Side-chain edits in a nanobody modelled against a putative pterin-4-alpha-carbinolamine dehydratase

Target, a putative pterin-4-alpha-carbinolamine dehydratase from Bacteroidota: MKALTNKEINIKITNIDKWKIINGSLCKEFEFENFVKAIEFINKIAEIAEEQEHHPVLTNSYNYLKIELKTHDINGISDKDFKLAKTIDDLKL

Starting nanobody, numbered sequentially rather than by an antibody scheme: QVQLVESGGGLVQVGGSLRLSCVVSGSFRRGGIMGWYRQAPGKRREMVADIFASKYENYAGSVKGRFTISRDNAKKTSYLQMNNVKPEDTGVYYCRLWGFDDYWGQGTQVTVSS

Co-folded model of the target and the binder:
Amino acid sequence: MKALTNKEINIKITNIDKWKIINGSLCKEFEFENFVKAIEFINKIAEIAEEQEHHPVLTNSYNYLKIELKTHDINGISDKDFKLAKTIDDLKL
Amino acid sequence: QVQLVESGGGLVQVGGSLRLSCVVSGSFRRGGIMGWYRQAPGKRREMVADIFASKYENYAGSVKGRFTISRDNAKKTSYLQMNNVKPEDTGVYYCRLWGFDDYWGQGTQVTVSS
């Protein structure tokens, strides 16, 4: 498993919805109707993260959720980050 | 290696019921998310319902309260119970297994007649 180059990241990021590169991570932010809805979405992420054996940093405050993806082993972004991002994009909110 | 086979499609009268099944065969890694999608003539394929291995269920607004998704993890099967069908439910219904790898069935036709 290797870190993607900036060129590779720029190509792959066009295939996922509204993710940004912030401080070396793929980042996406959400606002939900309320806390329960935010937690429901977090639980869906948890199940797919366990399935893929790849886990995000999740920051939740009330109805706000920030998801950050990177690959700690290589201190960079890998194909695993993009795979999880793509799966998160397909989840029903 | 992974194959999804839909069954149960056909002709159904408005207000009637129909049950679709999707059997997953072959070797796959994890539980995944089992889903049903549909495509009406001239329209894009749309999500109908999906169900997680943990049994979380999600529905499109247009079918909520009328359709029910379920799964039997031991049989590697998902089911879509379609009740009180409407003409707009007509289309090809595709099953999907996703979450890790992404697999689609070939589809089964559902036709709602008056």

All structures and binding outcomes described here were computed, and none was measured.

1. The variant R30K/M34L/R96Y/W98F came out ahead of the starting design in the prediction. In CDR3, R96 had formed a salt bridge with target D90, whereas the tyrosine lay against target L93. The smaller ring at 98 still rested on target D90 and L91 but left T87. In CDR1, K30 did not retain the arginine's contacts with target E51 and E53, and position 34 made no lasting contact in either form. The pose shifted, bringing binder I33 against target K44 and E47, and framework Y37 against target L93. New nonpolar packing may have offset the lost salt bridges, though no edit was isolated. This variant became the baseline.

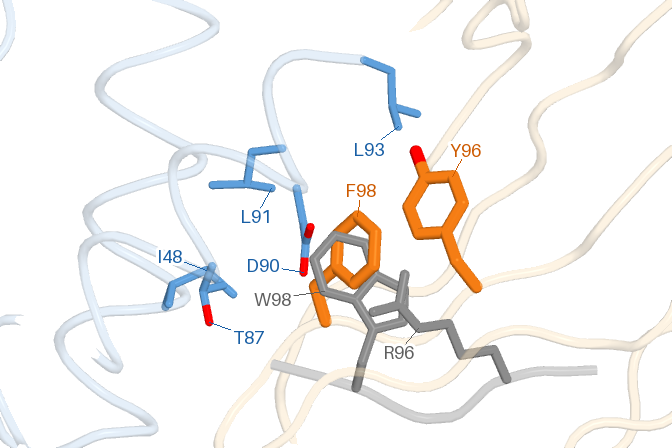
W98F and R96Y near target T87, D90, L91 and L93, with old side chains gray, new ones orange and target residues blue. Dashes in these pictures mark polar contacts in a single prediction; the text counts only contacts that most of the models share.

2. G32S/N58S/F98W/F100S was predicted to be very harmful. No reliable pose emerged, so only the baseline contacts could guide interpretation. There, binder F100 lay against target Q52 and K83, and binder N58 against target K44, and serine would cover less surface at either site. Tryptophan at 98 had been accommodated in the starting design, making it a less obvious culprit.

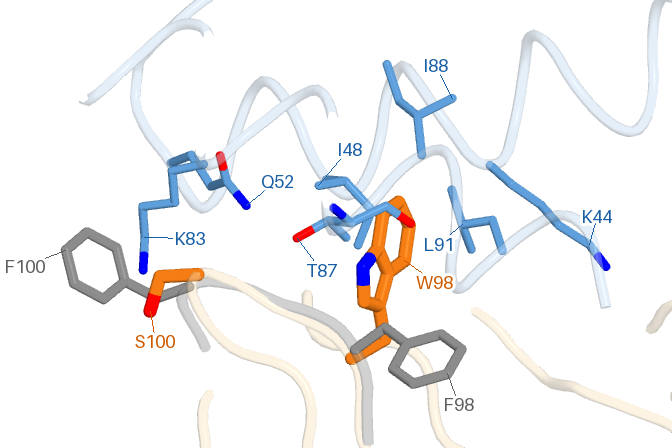
F98W and F100S, overlaid on the baseline pose, near target Q52, K83, T87 and L91.

3. D50S/F98N/F100D fell behind the baseline in the prediction. The serine gave up the salt bridge between binder D50 and target K44. In a shifted pose, binder N98 hydrogen-bonded to target Q52 and T87 instead of packing on D90 and L91. Binder D100 made backbone hydrogen bonds to target E51 and K80, but brought its negative charge close to target E53. The new polar contacts apparently did not repay the lost aromatic packing and charge pairing.

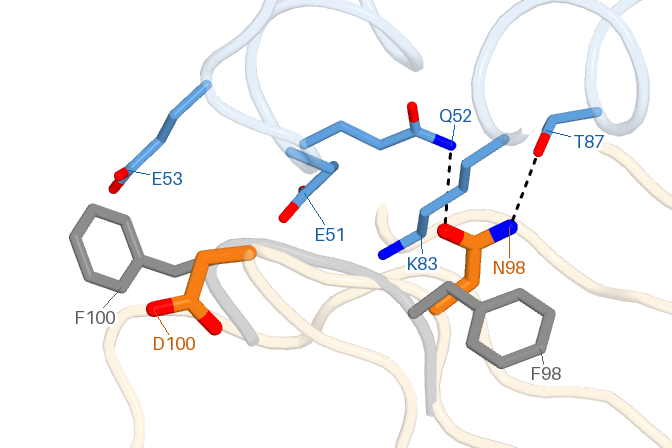
F98N and F100D near target Q52, E53, K83 and T87, with the old binder overlaid on the new pose.

4. The prediction put I33L/F98P/D101T far behind, without a dependable placement on the target. In the baseline, binder I33 sat against the helix bearing target K44, E47 and I48, and binder D101 paired with target K83. Leucine branches differently from isoleucine, threonine has no charge to offer a lysine, and proline at 98 both removes the aromatic ring and constrains the backbone. Any of these could have contributed.

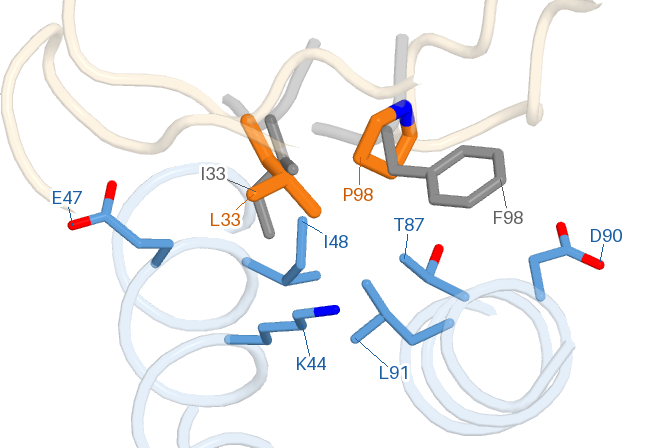
F98P and I33L, overlaid on the baseline pose, near target K44, I48, D90 and L91.

5. G32N/S54Y/F100Y was predicted to be strongly harmful, and its orientation was left uncertain. Every edit added bulk. Binder G32 had only grazed target E51, S54 had no stable contact, and F100 had leaned on target Q52 and K83. Since tyrosine preserves the ring at 100, crowding or a changed loop shape at 32 or 54 was a plausible cause.

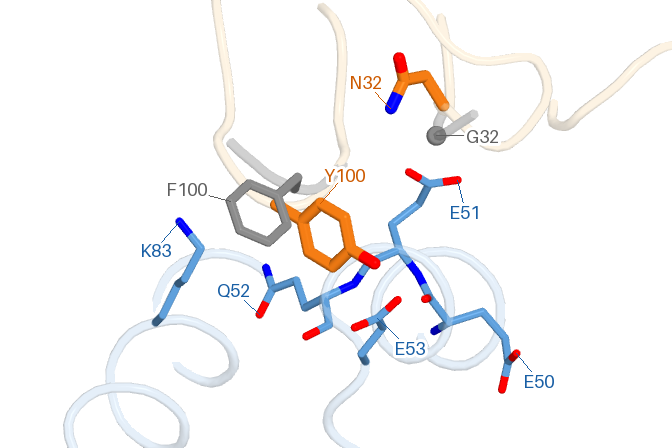
F100Y and G32N, overlaid on the baseline pose, near target E51, Q52 and K83.

6. With G31Y/F52H/Y96G, the design came out far behind in the prediction and could not be placed with confidence. F52 in CDR2 had covered target N43, K44 and E47, a stretch of helix that the smaller, more polar histidine might suit less well. Glycine at 96 removed the side chain that had met target L93, while tyrosine at 31 put a large ring where the binder had just brushed target E51.

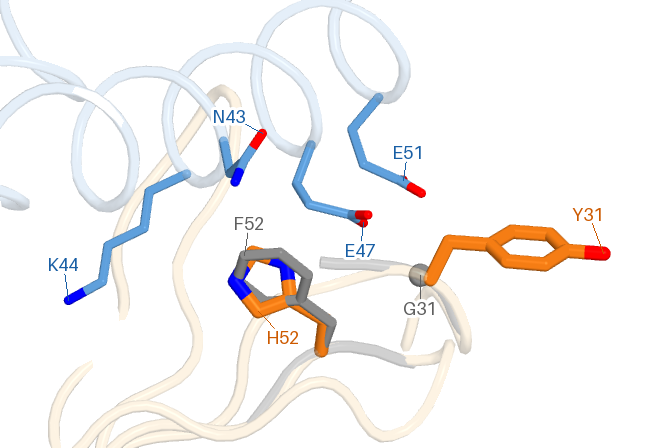
F52H and G31Y, overlaid on the baseline pose, near target N43, K44, E47 and E51.

7. R29N/Y96L/F98I/D102E was predicted to do considerable harm. Binder R29 had hydrogen-bonded to the backbone of target E51, which the shorter asparagine might not reach. The rings at 96 and 98, previously against target L93, D90 and L91, became aliphatic groups of different shape. Glutamate at 102 kept a negative charge near target D90 and may have disturbed the hydrogen bond to target T87. Without a trustworthy pose, these explanations remained conjecture.

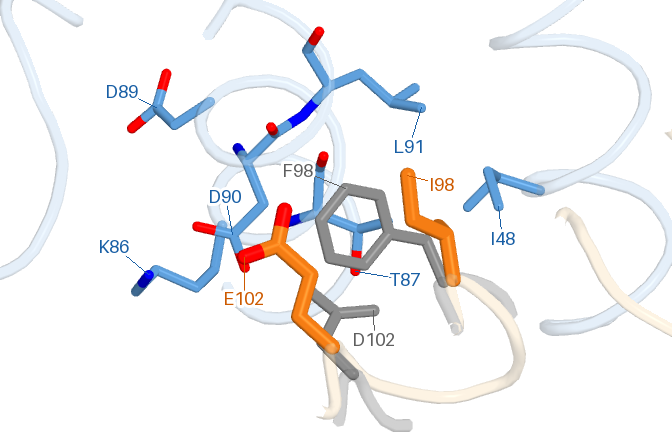
F98I and D102E, overlaid on the baseline pose, near target T87, D90 and L91.

8. N58H/Y59E/F100I finished well behind in the prediction, with no settled binding mode. Binder N58 had rested on target K44, and Y59 had made only glancing contact with target K37. Isoleucine kept position 100 hydrophobic, but a branched side chain may not reproduce the fit of a flat ring along target Q52 and K83. The CDR2 edits could equally have been responsible.

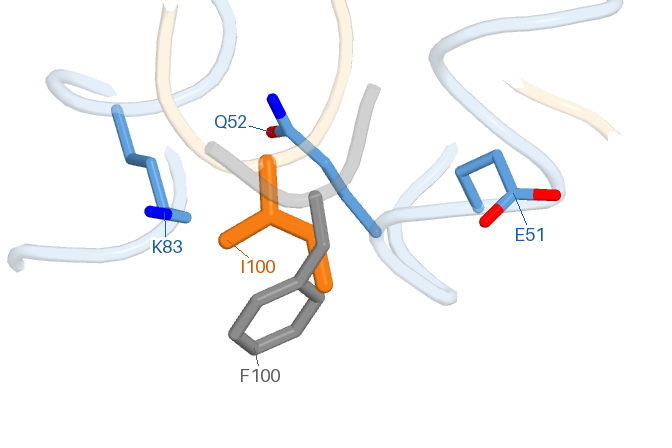
F100I, overlaid on the baseline pose, near target E51, Q52 and K83.

9. G31T/K55G/F98W/F100S was also predicted to be very harmful and gave no convincing complex. Binder G31 had scarcely met target E51, and K55 had no persistent partner. The CDR3 edits repeated those of variant 2, and the similar result with different accompanying edits cast suspicion on that pair, particularly the loss of the ring beside target Q52 and K83.

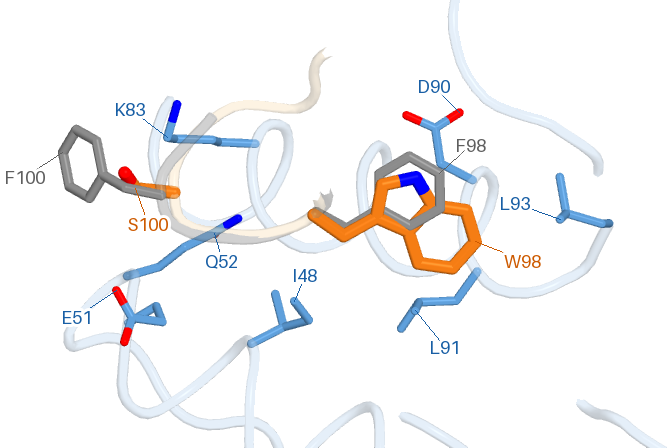
F98W and F100S, overlaid on the baseline pose, near target Q52, K83, D90 and L91.

10. For F98D/G99D/D102T, the prediction was a large step behind the baseline, and the pose was unresolved. Aspartate at 98 replaced a ring lying on target D90 and L91 with a charge that D90 would be expected to repel. Binder G99 had hydrogen-bonded to target Q52 through its backbone, a geometry that a side chain might upset. Threonine removed the negative charge at 102, near target D90, but any relief was evidently insufficient.

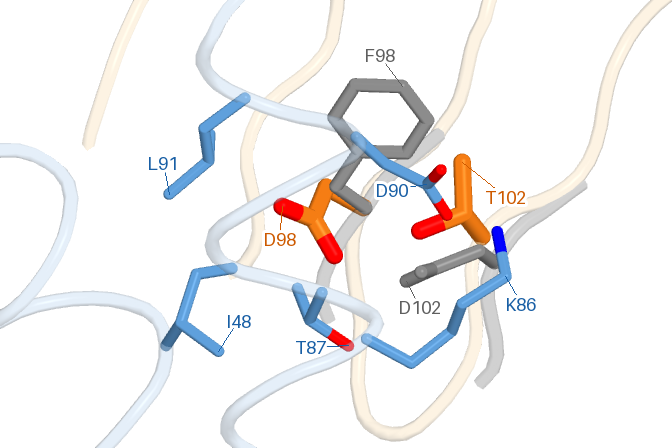
F98D and D102T, overlaid on the baseline pose, near target T87, D90 and L91.

11. R29N/G31I/F52G/D101S came out far behind in the prediction. Glycine stripped away the ring that had covered target N43, K44 and E47, and serine could not replace the salt bridge from binder D101 to target K83. Both CDR1 edits altered residues beside target E51. With all three loops changed and no credible pose, the loss could not be traced to one position.

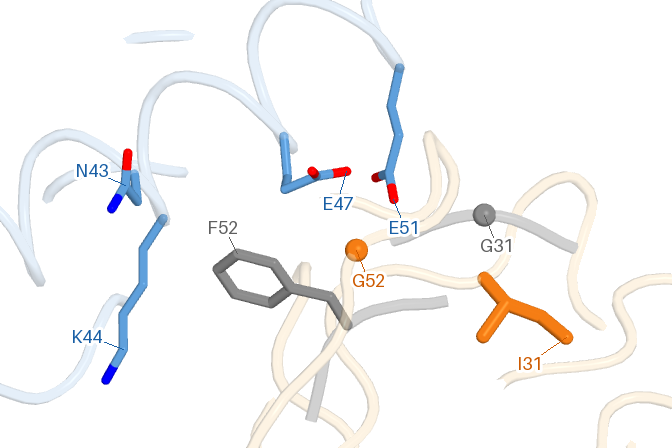
F52G and G31I near target N43, K44, E47 and E51.

12. G32V/F98L/G99L/F100L was predicted to be severely harmful, and no clear docking geometry was found. Leucines replaced the rings that had met target D90 and L91, and Q52 and K83. The glycines near target E51 and Q52 also gained branched side chains. Hydrophobicity alone was therefore not enough, which suggested that ring shape or the room afforded by glycine mattered.

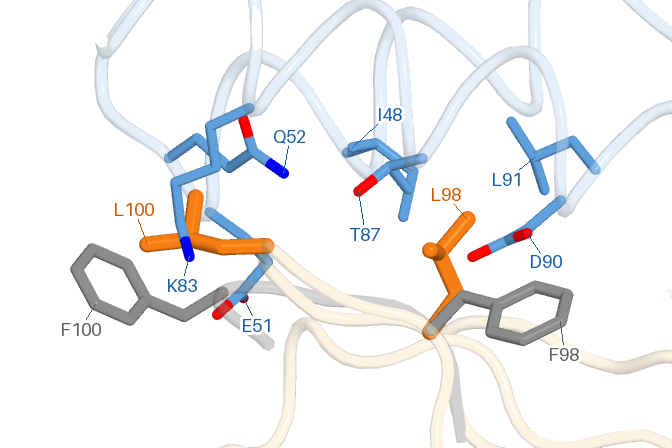
F98L and F100L, overlaid on the baseline pose, near target Q52, K83, D90 and L91.

13. The prediction left R29K/F100Y/D101Q/D102L far behind. Binder K29 formed a salt bridge with target E53, and Y100 still lay on target K83, with its backbone now bonded to Q52. Binder Q101 reduced the salt bridge with target K83 to a hydrogen bond, while L102 traded the hydrogen bond to target T87 for packing on D90. Elsewhere, binder I33 and N58 lost target I48 and K44, respectively, although binder G31 and A53 gained backbone hydrogen bonds. These mixed changes did not readily explain so large a decline.

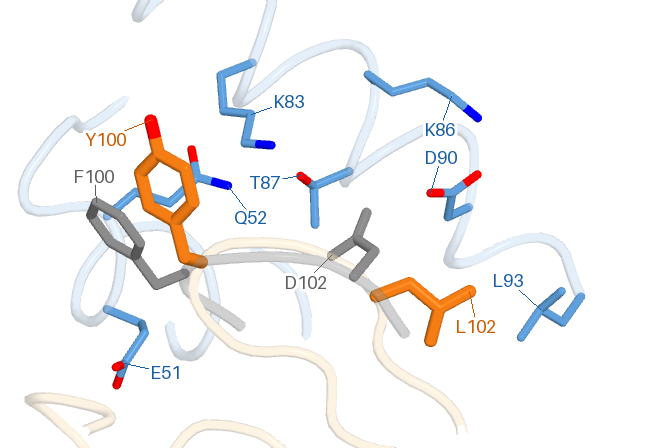
F100Y and D102L near target Q52, K83, T87 and D90.

14. G31P/I33V/Y59S/F98N was predicted to be highly harmful, leaving the binder's position in doubt. Valine shortened the side chain that had reached target K44, E47 and I48, and asparagine removed the ring from target D90 and L91. Binder G31 and Y59 had been marginal contacts. Because N98 had allowed a pose in variant 3, other edits probably contributed, perhaps through proline stiffening CDR1.

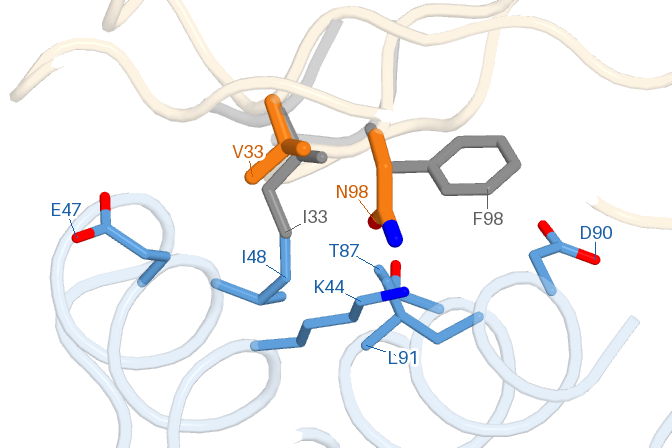
F98N and I33V, overlaid on the baseline pose, near target K44, I48, D90 and L91.

15. G32W/D50W/F52Y/Y96I trailed far behind in the prediction and yielded no reliable complex. Tryptophan at 50 removed the charge paired with target K44 and, like tryptophan at 32 near target E51, added considerable bulk. Position 52 gained a hydroxyl beside target N43, K44 and E47, and position 96 lost the ring that had met target L93. Overcrowding was a reasonable but untested explanation.

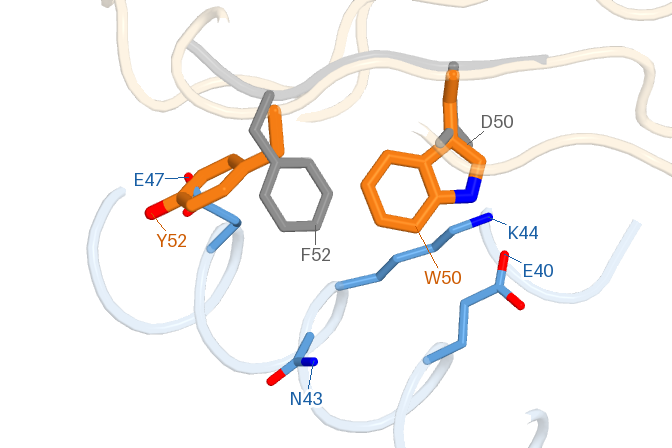
F52Y and D50W, overlaid on the baseline pose, near target N43, K44 and E47.

16. G31S/Y56I/Y96R was predicted to be helpful. The restored arginine at 96 gave up packing on target L93 and regained the salt bridge with target D90, despite lying near the positive target K86. Binder S31 only brushed target E51, as glycine had, and I56 lightly touched target K44 and E47, where tyrosine had made no stable contact. As the pose shifted, binder K30 packed on target E51 and paired with E53, and framework M47 returned to target K92, while binder I33 left target K44 and E47. The recovered salt bridges may explain the gain, though the edits were not separated. This variant became the baseline.

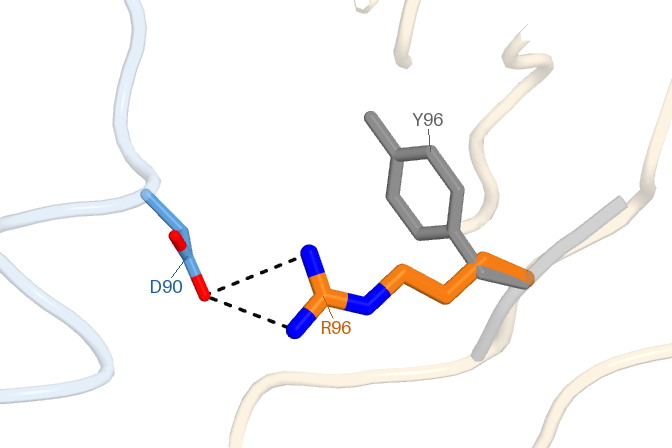
Y96R near target D90, with the old binder overlaid on the new pose.

Variant 16 was the best design overall. It carried R30K/G31S/M34L/Y56I/W98F and came out far ahead of the starting design in the prediction, with a moderately confident interface.

Final sequence: QVQLVESGGGLVQVGGSLRLSCVVSGSFRKSGILGWYRQAPGKRREMVADIFASKIENYAGSVKGRFTISRDNAKKTSYLQMNNVKPEDTGVYYCRLFGFDDYWGQGTQVTVSS

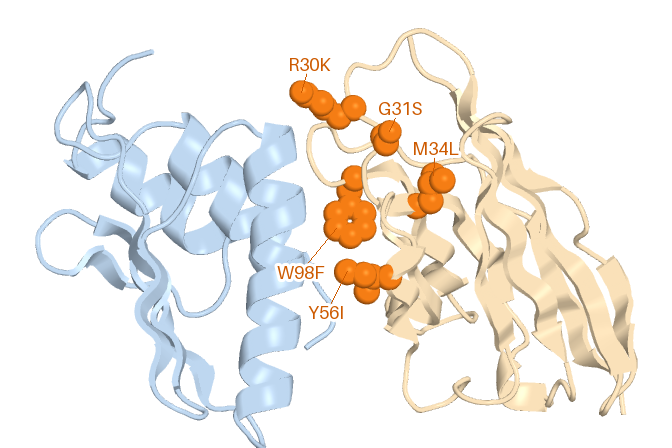
The final complex, with the target pale blue, the binder pale orange and side chains that differ from the start as orange spheres.

The predictions favored a binder that combined aromatic packing with complementary charges, although edits always came in groups and single-position preferences remain inferences. On the helical surface of the target, the best design placed F52 against target K44, E47 and L91, I33 against I48, F98 against T87 and D90, and F100 against Q52. Around these, a positive residue at binder position 30 met target E53, and an arginine at 96 met target D90, although tyrosine was also workable there. Binder S54 and N58 supplied small polar groups for target E47 and K44, and framework M47 lay on target K92. Backbone hydrogen bonds ran from binder G32, A53, G99 and F100 to target E51, E47, Q52 and K83, respectively.

The predictions thus favored keeping phenylalanine at binder positions 52, 98 and 100, isoleucine at 33 and glycine at 32 and 99. Variants fared worse when they replaced those rings with small, acidic or aliphatic residues, put bulk at 31 or 32, or removed the aspartates at 50 and 101 that had paired with target lysines.